Side-chain replacements in an antibody against an archaeal aspartate kinase

A glutamate projects from a helix of the target, one turn from an arginine, with strands and loops alongside. The target is aspartate kinase from Candidatus Micrarchaeota, possibly a single domain of it, and the binder is an antibody Fv. All structures here are computed, and the effect of each replacement is inferred from how a structure prediction model scores the interface, not from measurement.

Target sequence: MDLKLYKRPVSSLSITGERVRVTPEVIAKFSSALSAKMINIYCISMGEYSISFFVDDVDMAKARDALEEIVAKTASFGALSITRNLGIVTVTGMEFISKPGVIAKLAEVLASKNINIISISTSFDSAVFVLNWDDCKKAYDAIGRDFRL

Starting antibody: VH: DVQLQESGPSLVKPSQTLSLTCSVTGDSKSNGIWSWIRKFPGNRLEYMGYVLSDGNTFYNPSLKSRISITRDTSKNQYYLDLNSVTTEDTATYYCANWFLAYWGQGTLVTVSA VL: DIVLTQSPATLSVTPGNSVSLSCRASQSVYNKLHWYQQKSHESPRLLIKAATELMSGIPSRFSGSGSGTDFTLSINSVETEDFGMYFCQQSLRANPTFGGGTKLEIK

Modelled complex:
Amino acid sequence: MDLKLYKRPVSSLSITGERVRVTPEVIAKFSSALSAKMINIYCISMGEYSISFFVDDVDMAKARDALEEIVAKTASFGALSITRNLGIVTVTGMEFISKPGVIAKLAEVLASKNINIISISTSFDSAVFVLNWDDCKKAYDAIGRDFRL
Amino acid sequence: DVQLQESGPSLVKPSQTLSLTCSVTGDSKSNGIWSWIRKFPGNRLEYMGYVLSDGNTFYNPSLKSRISITRDTSKNQYYLDLNSVTTEDTATYYCANWFLAYWGQGTLVTVSA
Amino acid sequence: DIVLTQSPATLSVTPGNSVSLSCRASQSVYNKLHWYQQKSHESPRLLIKAATELMSGIPSRFSGSGSGTDFTLSINSVETEDFGMYFCQQSLRANPTFGGGTKLEIK
């Protein structure tokens, strides 16, 4: 398996409210606003009443302003929440395709080190973990040394 | 219409946990966001936090190590636990919906030895 | 946190006169600023949402104006039932902070 630690801290920007229904139109509207500011989105996390965008920490202020402009035009009382100093650890390998339970074992390794998982995103052959920045080196080392199938 | 009612003890000793219940009744079928707010002597309001219907929470950073907000959707009840209280936690406690359009009547909690 | 500063702290008025209450935010909250009334021994009551939108059942003598950082609640021809505390609150950012309040009292 291949293991990567993204070099820079990231921020999450979350919009929460009873009227914030996650639809393709909502995703497109917020994503387009961030794209117009040349801001890369590394992950989107969605709940029934919330949507979160993960961007470089250095882009947080621009991202905040772009998203706030959209929230200000919305009739609902949506609130923007910002969490800084996060990091991204990506695990890639064919094991994700060929073996069930790879994510569970990765999570067990992180739990054994008391590392809180902010978000997980998966694809066919990879998992992207969003963690507190200060935990990312420990997570990288723990997965590299202790993970066993 | 939606009605909210706070319940719990009116007197709590320092270092103990303050535990309150918000009961929600009425026509609303909202699985929305429910908040706790407190008013100190001297009329200062402080937003304490909220819980989403899916269990996700936000806590005021000044309280984050001491506060817990939880829910029981089957009873339509929402709970506030505030640990390690001091006399500075004496306040009237309110539950409200996220938009603060519906408030409970408030319950005065005194923290005293 | 976004700090909301309300002024004046106390406003004395003779019924029938008009008043304006100020709320200033430490940074732009766009229109995500709301006004509440709290009378003695009552719960807060939402008067104005989104700076200008009068809530159903609120008398038309109440109005809100402003955007960004400077907001005003106006009461035309104050009635005796209007005395009490008035708070602004922002909902642009979590922790949705309140202002310190303005006490409206009889002169």

Antibody residues carry H: for the heavy chain or L: for the light chain, and target residues have no prefix. Numbering is sequential along each chain. Initially, the light chain meets the helix bearing that glutamate, Glu68, and the strand at Leu80, while the heavy chain meets Thr16 to Glu18 and Phe77. Each mutant is made from the current lead and compared with it.

The first mutant carries L:p.Asn31Trp and is inferior by the score. L:Asn31, in CDR-L1, only grazes Ala72, and with tryptophan the model cannot place the antibody confidently. The bulky indole may be hard to accommodate beside the helix. The starting antibody remains the lead.

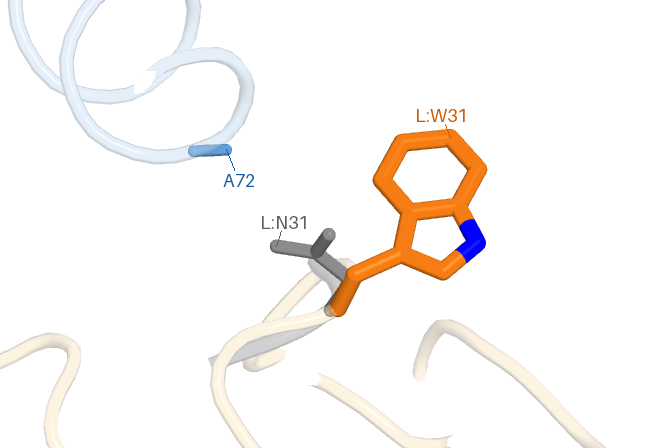
L:p.Asn31Trp near Ala72, with the old side chain gray, the new one orange and the target blue, as throughout. Only one of the repeated predictions is pictured each time, with dashes for its possible hydrogen bonds; the text counts only contacts that most of the models share.

Combining H:p.Leu52Gln in CDR-H2 with H:p.Trp98Phe in CDR-H3 makes predicted binding stronger. H:Leu52 rests on Thr16, whereas glutamine lies against Tyr49. H:Trp98 packs against Phe77 and Ala79 and hydrogen-bonds to the Phe77 backbone; phenylalanine, which has no side-chain donor, instead covers Thr16, Gly17 and Glu18. Nearby, H:Phe99 trades Phe77 for Gly78, L:His34 leaves Phe77, and L:Lys32 loses its bond to the Ser76 backbone. A flat ring may fit well over the exposed backbone at Gly17, but neither replacement can be credited alone. Both enter the lead.

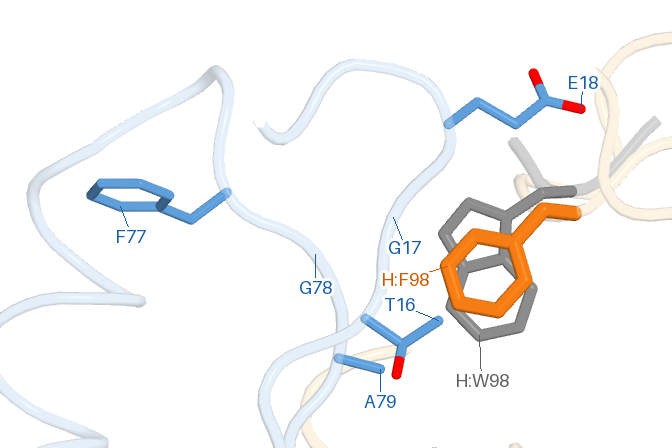
H:p.Trp98Phe among Thr16 to Glu18 and Phe77 to Ala79.

With H:p.Ser30Thr and L:p.Arg93Gln, predicted affinity is lower. In the current lead H:Ser30, in CDR-H1, has no steady contact, and threonine merely brushes Glu18 and Arg19. L:Arg93, in CDR-L3, forms a salt bridge with Glu68 and leans on Arg64 despite their like charges. Glutamine only skims Glu68, Ala79 and Leu80. H:Ile33 also loses Gly17, and L:Tyr30 loses Glu68. A looser hold on the helix is a plausible cause, though the replacements are not separated. Neither is kept.

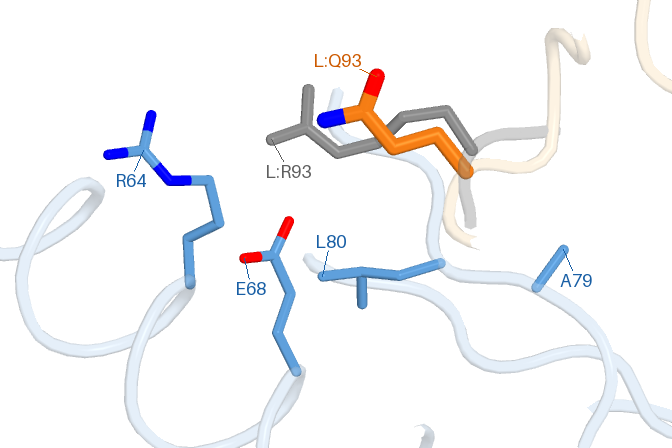
L:p.Arg93Gln with Arg64, Glu68, Ala79 and Leu80.

L:p.Arg93Asn on its own gives far weaker predicted binding. The arginine's contacts with Arg64 and Glu68 give way to a complex too uncertain to interpret. Asparagine is probably too short to reach across to the helix, and the lead retains arginine.

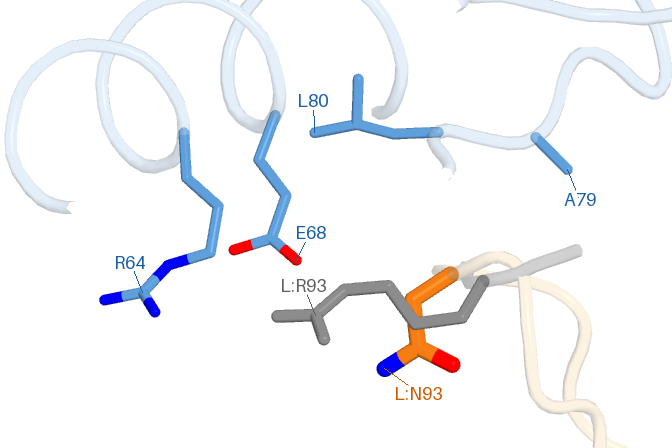
L:p.Arg93Asn with Arg64, Glu68, Ala79 and Leu80.

Next comes H:p.Ile33Val in CDR-H1, which is inferior by the score. Isoleucine touches Gly17, Glu18 and Tyr49, while valine, one carbon smaller, keeps only Tyr49. That carbon appears to let the side chain span both target loops, so isoleucine stays.

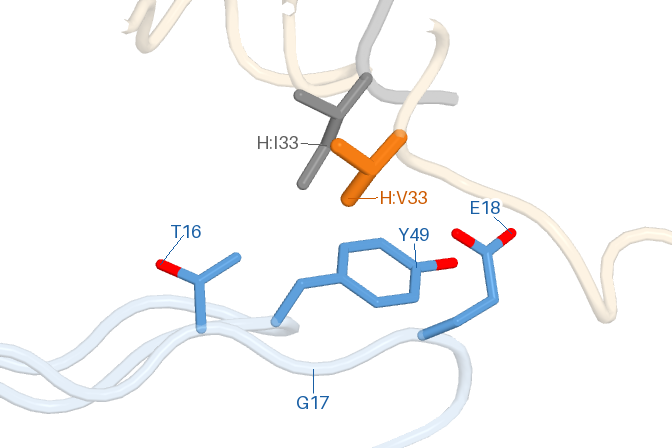
H:p.Ile33Val beside Thr16, Gly17, Glu18 and Tyr49.

The mutant bearing H:p.Ser30Val and H:p.Phe98Tyr has lower predicted affinity. Neither serine nor valine at H:30 engages the target steadily. Tyrosine at H:98 keeps Thr16, adds Gly78 and hydrogen-bonds to the Ala79 backbone, but gives up Gly17 and Glu18, while H:Phe99 loses Gly78. The new bond may not repay the lost packing, although valine could also contribute. The lead is unchanged.

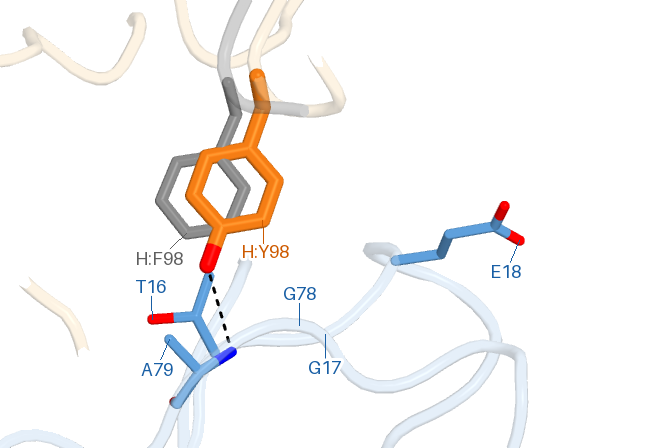
H:p.Phe98Tyr between Thr16 to Glu18 and Gly78 and Ala79.

L:p.Asn31Ser leaves predicted binding about the same. The faint touch of asparagine on Ala72 disappears with serine, suggesting that it contributes little. This position tolerates a small polar residue better than tryptophan, and asparagine is retained.

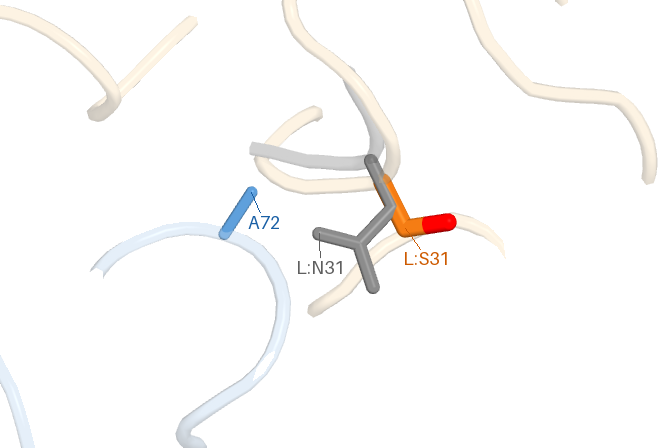
L:p.Asn31Ser near Ala72.

Pairing H:p.Phe98Glu with L:p.Leu92Val yields a mutant that is far inferior by the score. In the lead, H:Phe98 covers Thr16 to Glu18, and L:Leu92 in CDR-L3 packs on Glu68 while its backbone bonds to that of Leu80. The mutant has no reliable modelled arrangement. Glutamate could repel Glu18, and the shorter, beta-branched valine could disturb CDR-L3, but the blame cannot be divided. Both are dropped.

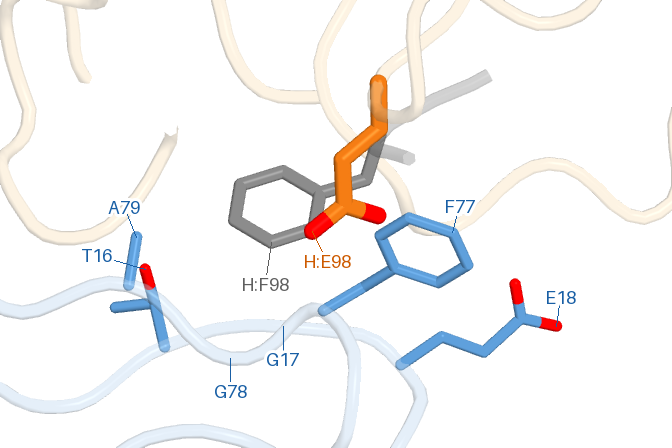
H:p.Phe98Glu with Thr16 to Glu18 and Phe77 to Ala79.

When L:p.Arg93Tyr accompanies L:p.Ala94Ser, predicted affinity is higher. Tyrosine exchanges the salt bridge for a hydrogen bond to Glu68, packs against Glu68 and Leu80, and removes a positive charge from beside Arg64. Serine preserves the backbone bond between L:94 and Leu80 but loses alanine's contact with Ser81, and H:Phe99 leaves Gly78. Taken with the glutamine and asparagine mutants, this suggests that L:93 needs reach and packing surface more than charge, though serine's share is unknown. The pair becomes part of the lead.

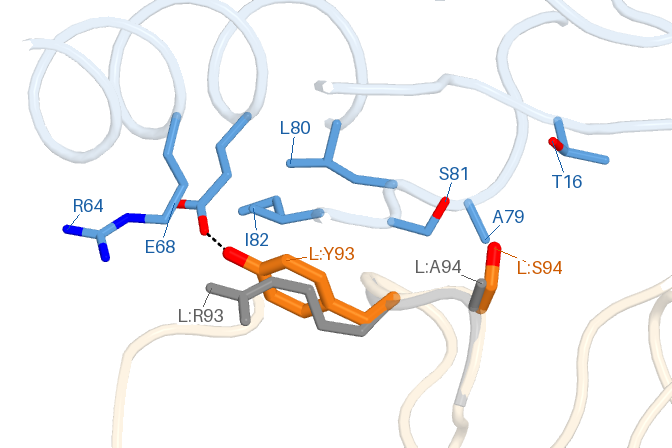
L:p.Arg93Tyr and L:p.Ala94Ser facing Arg64, Glu68 and Ala79 to Ile82.

In CDR-L1, L:p.Tyr30Asn with L:p.Lys32Asn weakens predicted binding. L:Tyr30 lies against Glu68 and Ala72, but asparagine reaches only Ala72. L:Lys32 packs on Val71 and hydrogen-bonds to the Phe77 backbone, whereas asparagine just grazes Val71 and Ala72. H:Phe99 picks up Ser76. Shortening both side chains seems to loosen the grip on the helix and the following loop, and the lead keeps the longer ones.

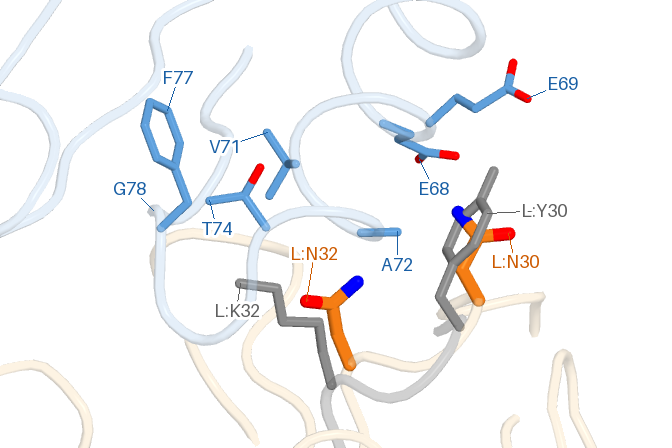
L:p.Tyr30Asn and L:p.Lys32Asn along Glu68, Val71, Ala72 and Phe77.

For H:p.Ile33Leu plus H:p.Phe99Leu, predicted affinity is essentially unchanged. Leucine at H:33 holds Glu18 and Tyr49 but loses Gly17. At H:99 in CDR-H3, a light touch on Glu18 is replaced by packing on Phe77. These hydrophobic swaps may each be neutral or may offset one another. Neither is adopted.

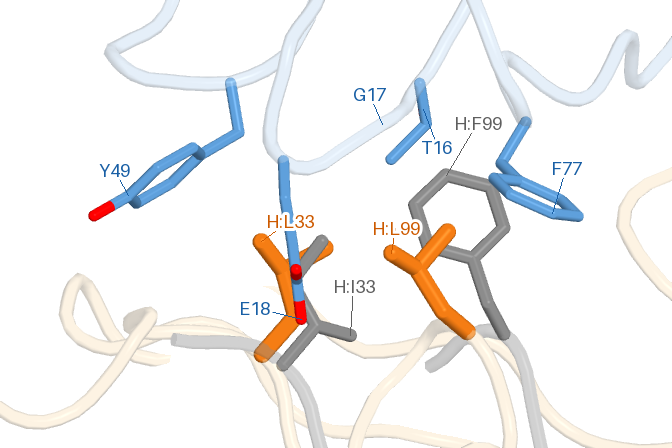
H:p.Ile33Leu and H:p.Phe99Leu with Gly17, Glu18, Tyr49 and Phe77.

The mutant with L:p.Pro96Ser is superior by the score. Neither residue at this CDR-L3 position touches the target steadily, so direct contacts do not explain the result. L:Tyr93 does gain packing on Arg64, perhaps because removing the proline ring lets the loop settle differently. Serine joins the lead.

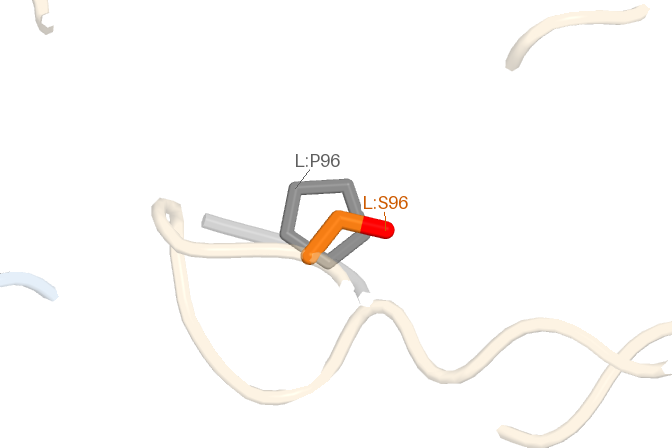
L:p.Pro96Ser, with no target residue close enough to be drawn.

H:p.Asn31Lys in CDR-H1 makes little difference to predicted binding. Asparagine has no stable contact, and lysine only brushes Tyr49, as might be expected at the rim of an interface. The current lead stands.

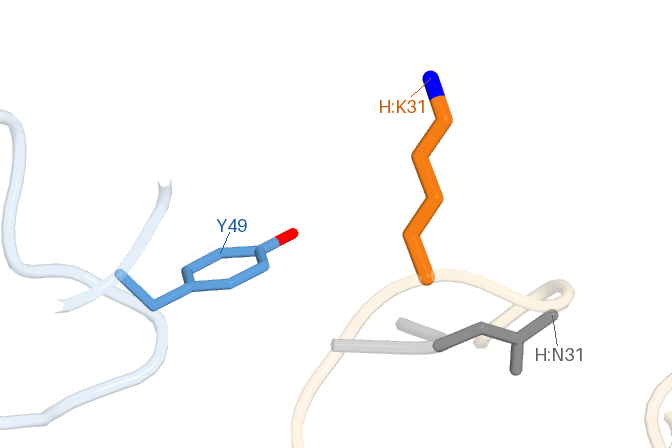
H:p.Asn31Lys near Tyr49.

Together, H:p.Ile33Met and H:p.Tyr50Ser lower the predicted affinity. Methionine keeps Tyr49 but exchanges Gly17 and Glu18 for Thr16. H:Tyr50, in CDR-H2, both packs on and hydrogen-bonds to Thr16, while serine makes no lasting contact. H:Phe98 also slips off Gly17 and Glu18. The cover over this patch seems to come apart, through either replacement or both, and they are discarded.

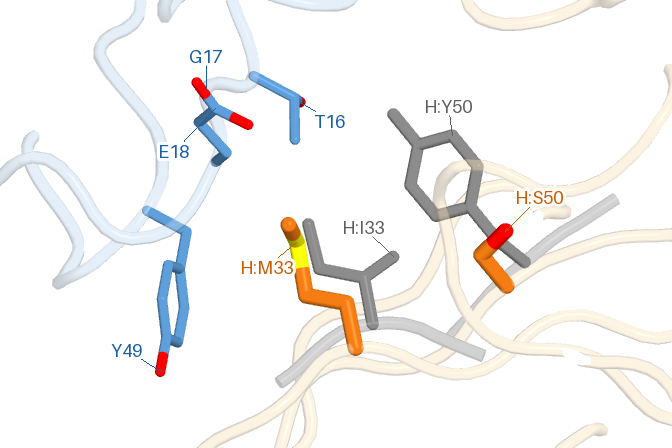
H:p.Ile33Met and H:p.Tyr50Ser beside Thr16, Gly17, Glu18 and Tyr49.

The best design overall carries H:p.Leu52Gln, H:p.Trp98Phe, L:p.Arg93Tyr, L:p.Ala94Ser and L:p.Pro96Ser. Its predicted binding is far stronger than that of the starting antibody, and its interface is modelled with confidence.

Final antibody: VH: DVQLQESGPSLVKPSQTLSLTCSVTGDSKSNGIWSWIRKFPGNRLEYMGYVQSDGNTFYNPSLKSRISITRDTSKNQYYLDLNSVTTEDTATYYCANFFLAYWGQGTLVTVSA VL: DIVLTQSPATLSVTPGNSVSLSCRASQSVYNKLHWYQQKSHESPRLLIKAATELMSGIPSRFSGSGSGTDFTLSINSVETEDFGMYFCQQSLYSNSTFGGGTKLEIK

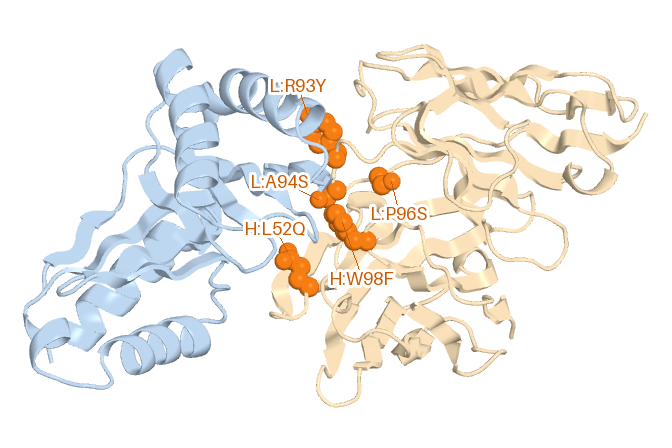
The final complex, with the target pale blue, the antibody pale orange and the side chains that differ from the start as orange spheres.

Against this target, the predictions favor covering two patches. On the helix and neighboring strand, they favor a large side chain at L:93 that can bond to Glu68, with tyrosine also packing on Arg64 and Leu80. L:Tyr30 and L:Leu92 flank Glu68, the long L:Lys32 reaches Val71 and the Phe77 backbone, and the backbones of L:92 and L:94 bond to Leu80. Behind these contacts, serine is preferred to proline at L:96.

Over Thr16 to Glu18 and Tyr49, the predictions favor phenylalanine at H:98, a branched hydrophobic residue the size of isoleucine at H:33, tyrosine at H:50 to bond with Thr16, and glutamine at H:52 against Tyr49. They argue against tryptophan at L:31, valine at H:33 and small amides at L:93. Less firmly, since these come only in pairs, they disfavor glutamate or tyrosine at H:98 and shorter side chains at H:50, L:30, L:32 and L:92.